A glutamate on a helix near the target's C-terminus lay within reach of both CDR1 and CDR2 of the starting nanobody, in a site that also took in strands, loops and the tail of the chain. The target was a sensory transduction regulator from Streptococcus suis, or possibly one domain of it. All complexes described here were modelled, and the binding outcomes were predicted from them rather than measured.

Target sequence: MDRLNECFQTFMREDGFLMKIIEEEEAYKYLGRLSIAPDRLIDFSLLIPKSPDTEVVQIVFDKLGIQDQNHSREEWLEFINQMNLEHGIHYYFCLKEDGSIFARYVLPIRPSNVSLIYDLIRVGSGVIRRFIDEMEERFLVNQE

Starting nanobody (VHH): EVQLVESGGGLVQAGGSLRLSCVASGIILSLSFNAWYRQPPGNERDWVATIGSKRTSYADSVKGRFTVSRDNAKNTLYLQMNSLEPEDTATYYCWDLLDDIWGQGTLVTVSS

Predicted complex (target, then binder):
């Protein structure tokens, strides 16, 4: 029996927080969407492992952006590195091989502290908004 | 069900113009990054243009000739293609980042 997952599901029900749940071989994956601005949604996911000896969870924000072909992968990776150095509060940003960008935070959570997950998602929304603004400023031109 | 449907392709003379449309259902395009790609006959799919929240980007080969835009009320992505060249002949696809979904494509043929 997975105590952390049970506590989190109880917390979700009592708080009215609704997410789609997918059971995988080694973990429960929770999927949701977050409005980070009036004109921007992103995906987030929460991975709660099934192992009774592990209470390390992962929070992932996905679909943050996409690499263009006008700039080299090196230029994008240098931008990602700079964002991690200067603006990566809790979360680190990664450029995937397909050119899409995500942010991830991995942390230990005890059943008594499941509400921390919600707080970290909230903090994450601000960090992600800053990242998207900087990315558009760096790689896209203004639309009139 | 989430769907993207392109239209507006066809045969056009070099120097001509076409406007491609991509109508979305089941998602709201303005809440995501959207893009146009094209696949020339017998070749790989190439990026054409991206539209984000307030900014756009274009492949060098189409800058100044193509304009990407979005009509939020109609939930439709557009690609205005001017000064078309035979090298612009391709199947054009729209794409939505958030849902990672492609349309079926619309064929553009530019005759010399």
């Amino acid at each position: 029996m997975d105590r952390l997952n049970e506590c989190f599901q109880t917390f979700m029900r009592e708080d009215g927080f609704l997410m789609k749940i997918i059971e995988e071989e080694e973990a429960y994956k929770y999927l949701g969407r977050l409005s980070i601005a009036p004109d921007r949604l992103i995906d987030f996911s929460l991975l709660i492992p099934k192992s009774p000896d592990t209470e390390v969870v992962q929070i992932v924000f996905d679909k943050l952006g996409i690499q263009d072909q006008n700039h080299s992968r090196e230029e994008w990776l240098e931008f990602i590195n700079q964002m991690n150095l200067e603006h990566g509060i809790h979360y680190y940003f990664c450029l995937k091989e397909d050119g899409s960008i995500f942010a991830r935070y991995v942390l230990p959570i005890r059943p008594s502290n499941v509400s921390l997950i919600y707080d970290l998602i909230r903090v994450g929304s601000g960090v992600i908004r800053r990242f998207i603004d900087e990315m558009e400023e760096r790689f896209l031109v203004n639309q009139e | 069900e989430v769907q993207l449907v392109e239209s507006g392709g066809g045969l056009v003379q070099a120097g001509g113009s076409l406007r491609l449309s991509c109508v979305a259902s089941g998602i709201i395009l303005s809440l995501s990054f959207n893009a146009w790609y094209r696949q020339p006959p017998g070749n790989e799919r190439d990026w054409v243009a991206t539209i984000g929240s307030k900014r756009t980007s274009y492949a060098d080969s189409v800058k100044g000739r193509f304009t990407v835009s979005r009509d939020n009320a109609k939930n439709t992505l557009y690609l205005q293609m001017n000064s078309l060249e035979p090298e612009d002949t391709a199947t054009y696809y729209c794409w939505d980042l958030l849902d990672d979904i492609w349309g079926q494509g619309t064929l553009v043929t530019v005759s010399s």

Residues are numbered sequentially along each chain, not by an antibody scheme. Each candidate was made from the running best and compared with it.

The first candidate carried S57D in CDR2, where the binder's serine hydrogen-bonded to target Asp68 and lay against Leu140. Predicted affinity decreased sharply, and the nanobody could not be placed with confidence. A carboxylate beside Asp68 probably turned a compact polar contact into a repulsion.

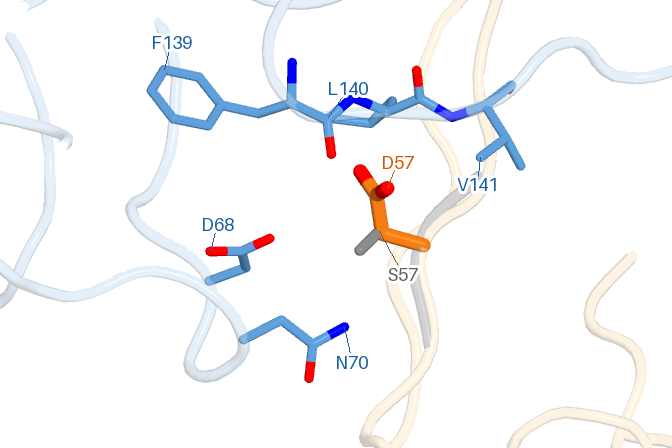
S57D laid onto the earlier pose near target Asp68, Asn70 and Leu140, with the old side chain gray, the new one orange and target residues blue. The close-ups each come from a single predicted structure, whose polar contacts are dashed; the discussion ignores those that don't recur across predictions.

S53K/Y58R replaced a serine hydrogen-bonded to the target's helical glutamate, Glu136, and a tyrosine whose backbone bonded to target Asn70. Predicted binding was improved, and this candidate became the running best. Lys53 kept a backbone bond to Glu136 and added a salt bridge to target Asp39, while Arg58 retained the Asn70 bond. Extra positive charge plausibly suited this acidic surface, although neither substitution was made alone.

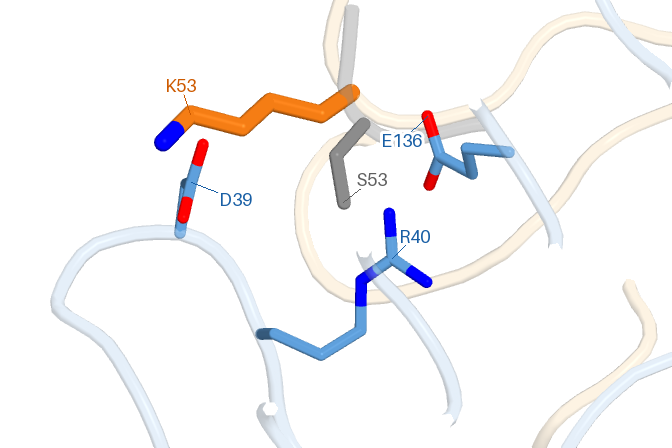
S53K beside target Asp39, Arg40 and Glu136.

K54F/D100N altered two peripheral binder residues: Lys54 grazed target Glu136 and Gln143, and Asp100 grazed Lys63. The pair was expected to hurt. Phe54 settled among target Ile36, Ala37, Arg40 and the helix around Ile132, whereas Asn100 made no lasting contact. The pose shifted, and binder Leu31 lost its backbone pairing with target Leu41, which may have cost more than the new packing returned.

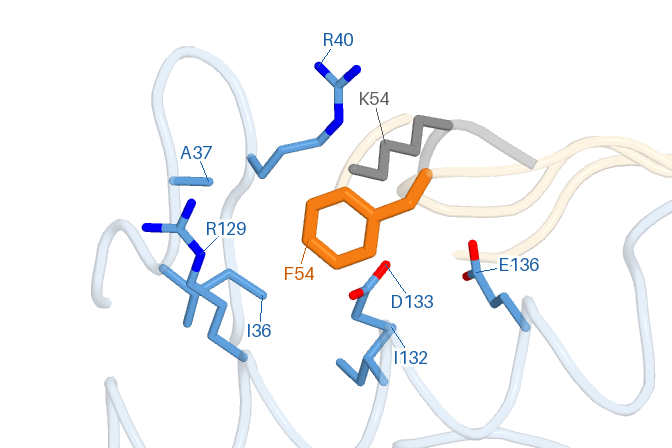
K54F, with the old binder laid onto the new pose, among target Ile36, Ala37, Arg40, Ile132 and Glu136.

In S30R/R55I, the original serine only brushed target Asp39, but the arginine stretched across Glu136, Glu137 and Leu140 through Asn142, bonding to the Leu140 backbone. By the model, this candidate was far less likely to bind, and no reliable pose emerged. Isoleucine lacks arginine's reach and hydrogen-bond donors, a possible cause, though Arg30 may also have contributed.

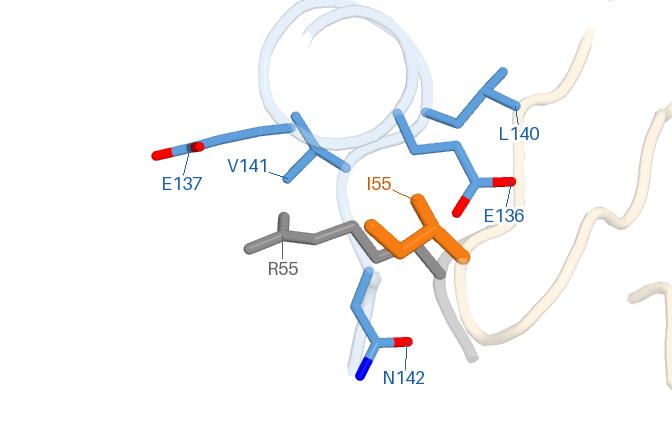
R55I with target Glu136, Glu137, Leu140, Val141 and Asn142.

K53N removed the binder lysine that paired with target Asp39 and bonded through its backbone to Glu136. Predicted binding was reduced. Asn53 made only glancing contact with Asp39, Arg40 and Glu136, suggesting that a long, positively charged side chain served this position better than a short amide.

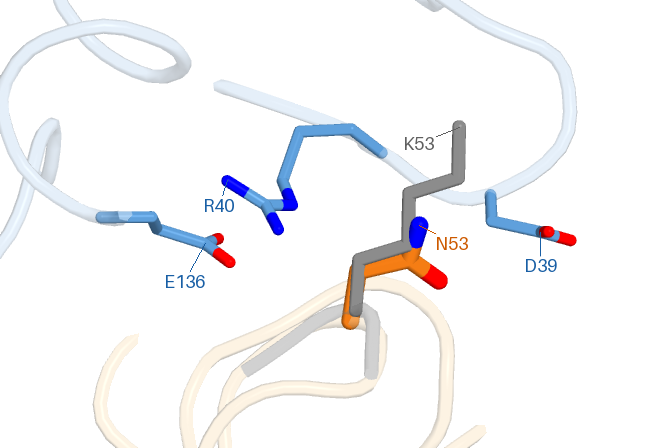
K53N near target Asp39, Arg40 and Glu136.

I51L/T56D changed binder residues facing the target's tail. Ile51 scarcely met Gln143, while Thr56 rested against it and paired backbone to backbone with Val141. The result was a much poorer predicted binder, with no dependable placement. A charged aspartate may have been hard to accommodate against the tail, but its effect could not be separated from that of Leu51.

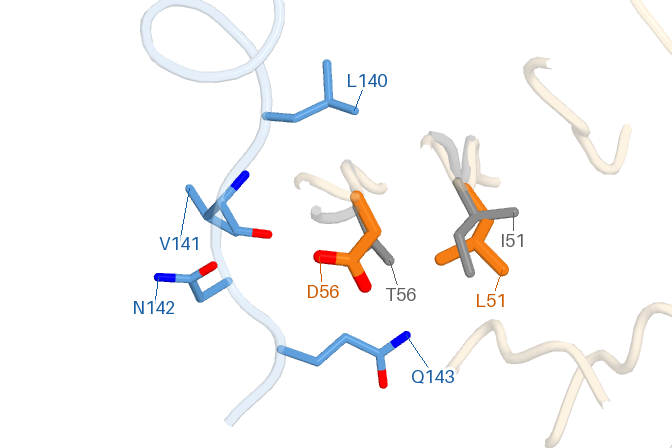
I51L/T56D laid onto the earlier pose alongside target Leu140, Val141, Asn142 and Gln143.

K53N/L97Y again replaced the partner of target Asp39, along with a CDR3 leucine lying on target Lys63 and Gly65. Predicted affinity fell steeply, and the model gave no trustworthy pose. Because K53N alone had been less damaging, the tyrosine probably added to the loss, perhaps by crowding the target loop.

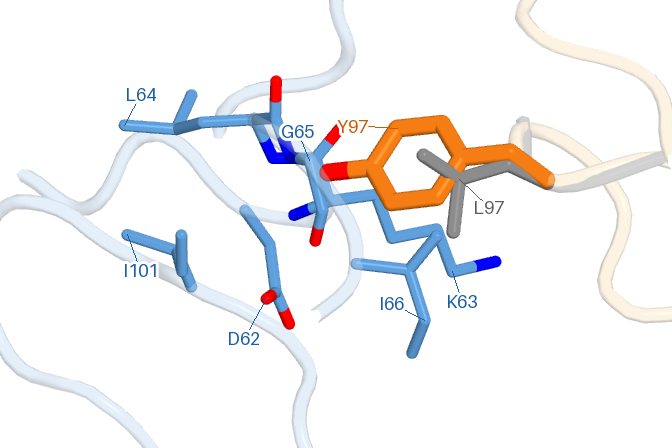
L97Y laid onto the earlier pose by target Lys63, Leu64, Gly65 and Ile66.

F33W enlarged a CDR1 aromatic residue that contacted target Arg40, Ile132, Met135 and Glu136. Predicted affinity increased, and the substitution joined S53K/Y58R in the running best. Trp33 spanned from target Gly65 and Ile66 to Met135, Glu136 and Leu140, and it hydrogen-bonded to Glu136. The indole seemed well matched to this spot, being broad enough to bridge loop and helix and carrying a donor that phenylalanine lacks.

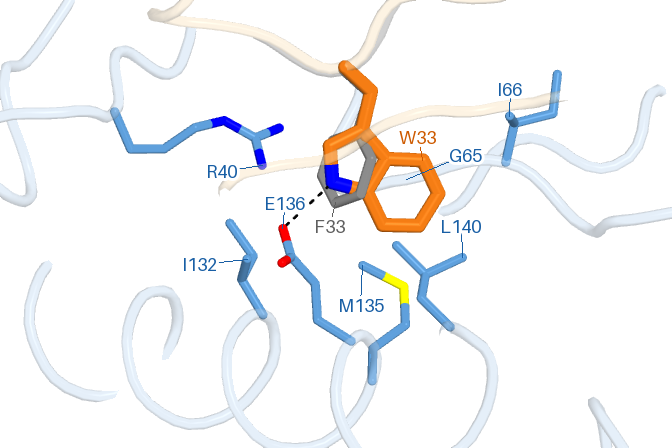
F33W among target Gly65, Ile66, Met135, Glu136 and Leu140.

L97M exchanged the leucine on target Lys63 and Gly65 for an unbranched side chain. Predicted binding was greatly reduced. Met97 reached Gly65, Ile66 and Met135, while binder Trp33 lost contact with Gly65 and Ile66. The methionine may have competed for the tryptophan's space. Taken with the tyrosine variant, this suggested little room for anything longer than leucine.

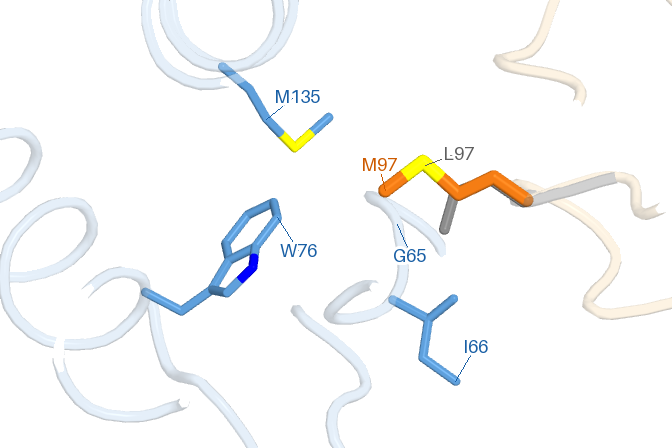
L97M, with the old binder laid onto the new pose, near target Gly65, Ile66 and Met135.

S32W/D100W placed tryptophans at binder positions that had only skimmed target Arg40 and Lys63, respectively. This pair was expected to hurt considerably. Trp32 bonded to the backbone of target Lys63 and touched Leu64 and Ile132, and Trp100 lay against target Lys63 and Ser100. Meanwhile, binder Lys53 lost its packing against Asp39, and Thr56 its hydrogen bond to Gln143. The added bulk may have disturbed the existing fit, though the contacts did not fully explain so large a drop.

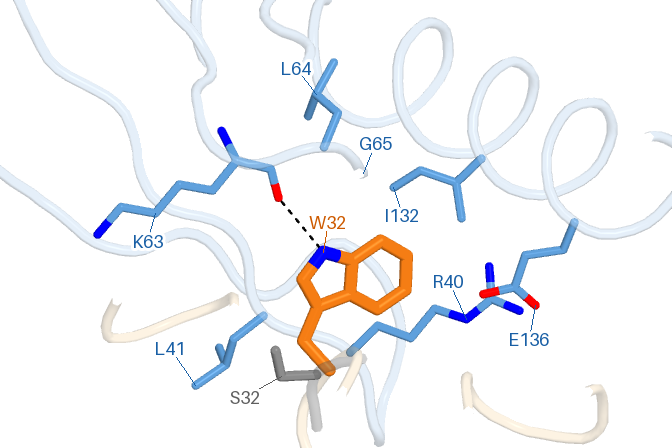
S32W with target Arg40, Lys63, Leu64 and Ile132.

R55L replaced the binder arginine that ran along the end of the target helix, hydrogen-bonding to Asn142 and to the backbones of Glu136 and Leu140. The candidate was a poorer predicted binder. Leu55 still touched Leu140, Val141 and Asn142 but reached neither Glu136 nor Glu137, so nonpolar contact apparently could not replace the arginine's polar interactions.

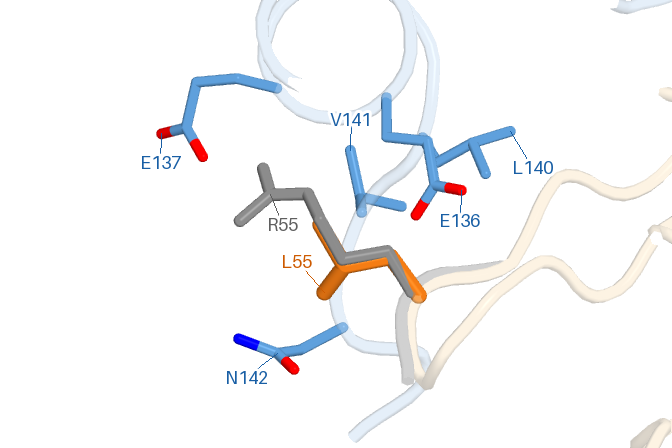
R55L beside target Glu136, Glu137, Leu140 and Asn142.

T56V swapped a hydroxyl for a methyl group on the binder residue that paired with the backbone of target Val141 and both touched and hydrogen-bonded to Gln143. By the model, the candidate was more likely to bind, and it became the running best. Val56 kept the pairing and packing without the Gln143 hydrogen bond. Nearby, binder Ser57 gained a bond to target Asn70, and Arg58 came against Gln143. Valine's preference for an extended backbone may have steadied this segment.

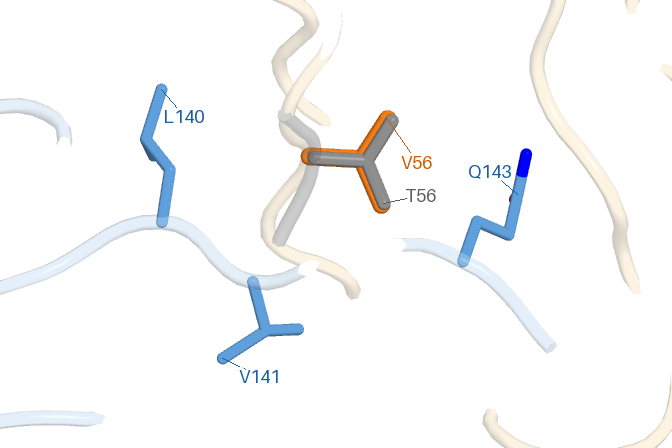
T56V against target Leu140, Val141 and Gln143.

L98W enlarged a CDR3 leucine that nestled against target Arg33, Leu41, Ile42 and Asp43 and bonded through its backbone to Lys63. Predicted affinity decreased. Trp98 kept that bond but lay on Asp43, Asp62 and Lys63, and binder Leu31 lost its pairing with target Leu41. The ring was probably too large for the leucine's place on the strands.

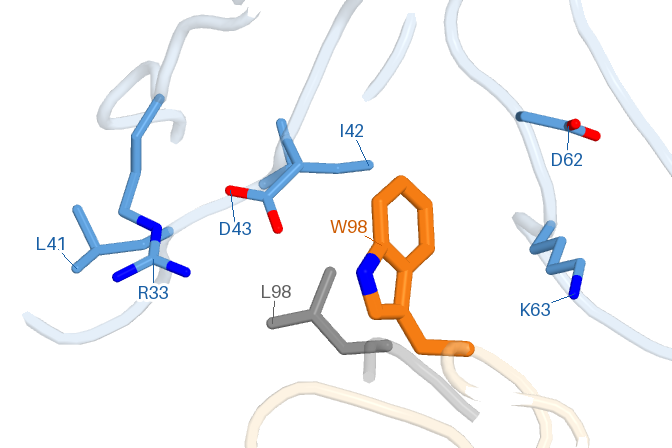
L98W near target Arg33, Leu41, Asp43, Asp62 and Lys63.

R55N shortened the arginine, which in the running best formed a salt bridge with target Glu137 and bonded to the backbones of Glu136 and Leu140. Predicted binding was reduced. Asn55 retained only its bond and contact with Leu140. As with the nonpolar replacements, the likely deficit was the loss of both reach and positive charge.

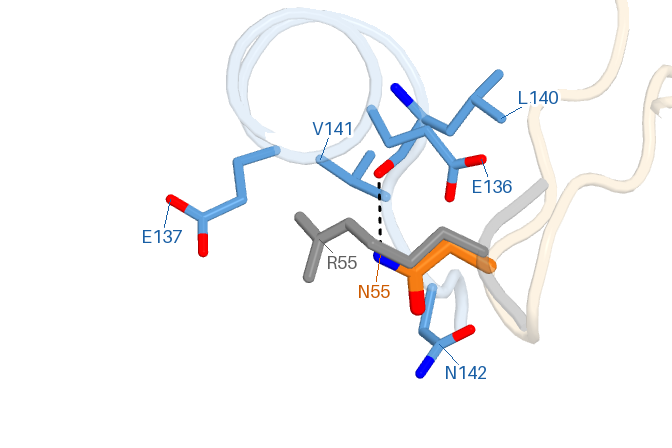
R55N with target Glu136, Glu137 and Leu140.

S57K/L98R put positive charges in place of the serine bonded to target Asp68 and Asn70 and the leucine seated on the strands. The candidate was far less likely to bind, according to the model. Salt bridges did form, from Lys57 to target Asp68 and from Arg98 to target Asp43. However, Arg98 also approached the like charge of target Arg33, and binder Leu31 lost its pairing with Leu41. Repulsion and added length may have outweighed the new ion pairs, with each substitution's share unresolved.

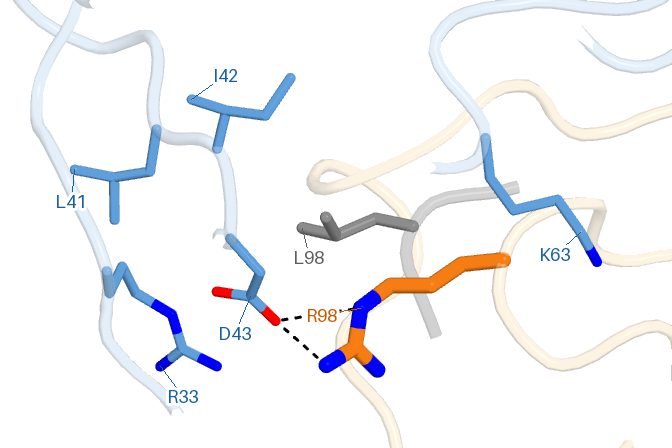
L98R among target Arg33, Leu41, Ile42 and Asp43.

L98M gave a more flexible side chain to the position contacting target Arg33 and Leu41 through Asp43. The substitution was expected to hurt. Met98 touched only Arg33 and Leu41 and lacked the backbone bond to target Lys63. Leucine's compact, branched shape seemed to fit here better than any of the longer alternatives tried.

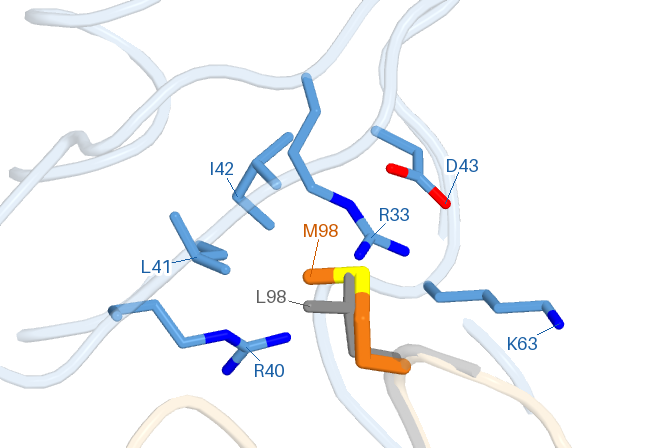
L98M beside target Arg33, Leu41, Ile42, Asp43 and Lys63.

The best design overall carried F33W/S53K/T56V/Y58R. It was a far better predicted binder than the starting nanobody, and its interface was modelled with confidence.

Final sequence: EVQLVESGGGLVQAGGSLRLSCVASGIILSLSWNAWYRQPPGNERDWVATIGKKRVSRADSVKGRFTVSRDNAKNTLYLQMNSLEPEDTATYYCWDLLDDIWGQGTLVTVSS

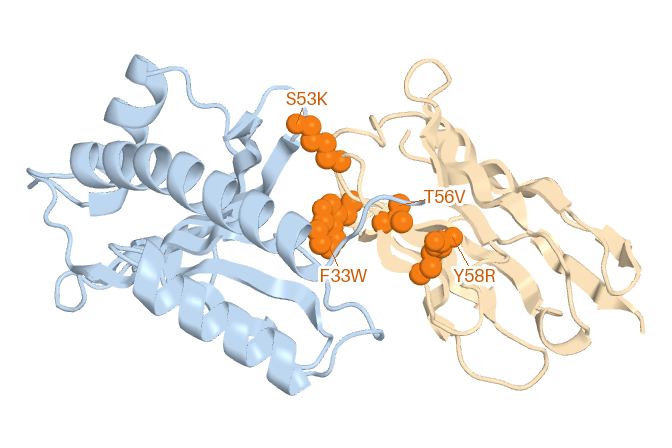
The whole final complex, with the target pale blue, the binder pale orange and the side chains that differ from the start as orange spheres.

Taken together, the predictions favored tryptophan at binder position 33, bridging the target's Gly65–Ile66 loop and the helix at Met135 and Glu136. In CDR2 they favored long, basic side chains facing acidic ones, with Lys53 at target Asp39 and Arg55 at Glu137, and a nonpolar, β-branched Val56 paired with the target's tail. A small, neutral Ser57 suited target Asp68 and Asn70, while Arg58 was accommodated, though its own contribution was not isolated. In CDR3, leucine was preferred at both 97 and 98. Binder Trp47 on target Asp68 through Asn70, Trp95 on Ile66, Asp99 paired with Arg33, and the backbone of Leu31 on Leu41 also supported the modelled interface but were never varied.

The predictions disfavored an acid beside target Asp68, shorter neutral residues at binder positions 53 and 55, and longer side chains at 97 and 98. They also went against candidates with bulky aromatics at lightly engaged positions, where new contacts came at the expense of established ones.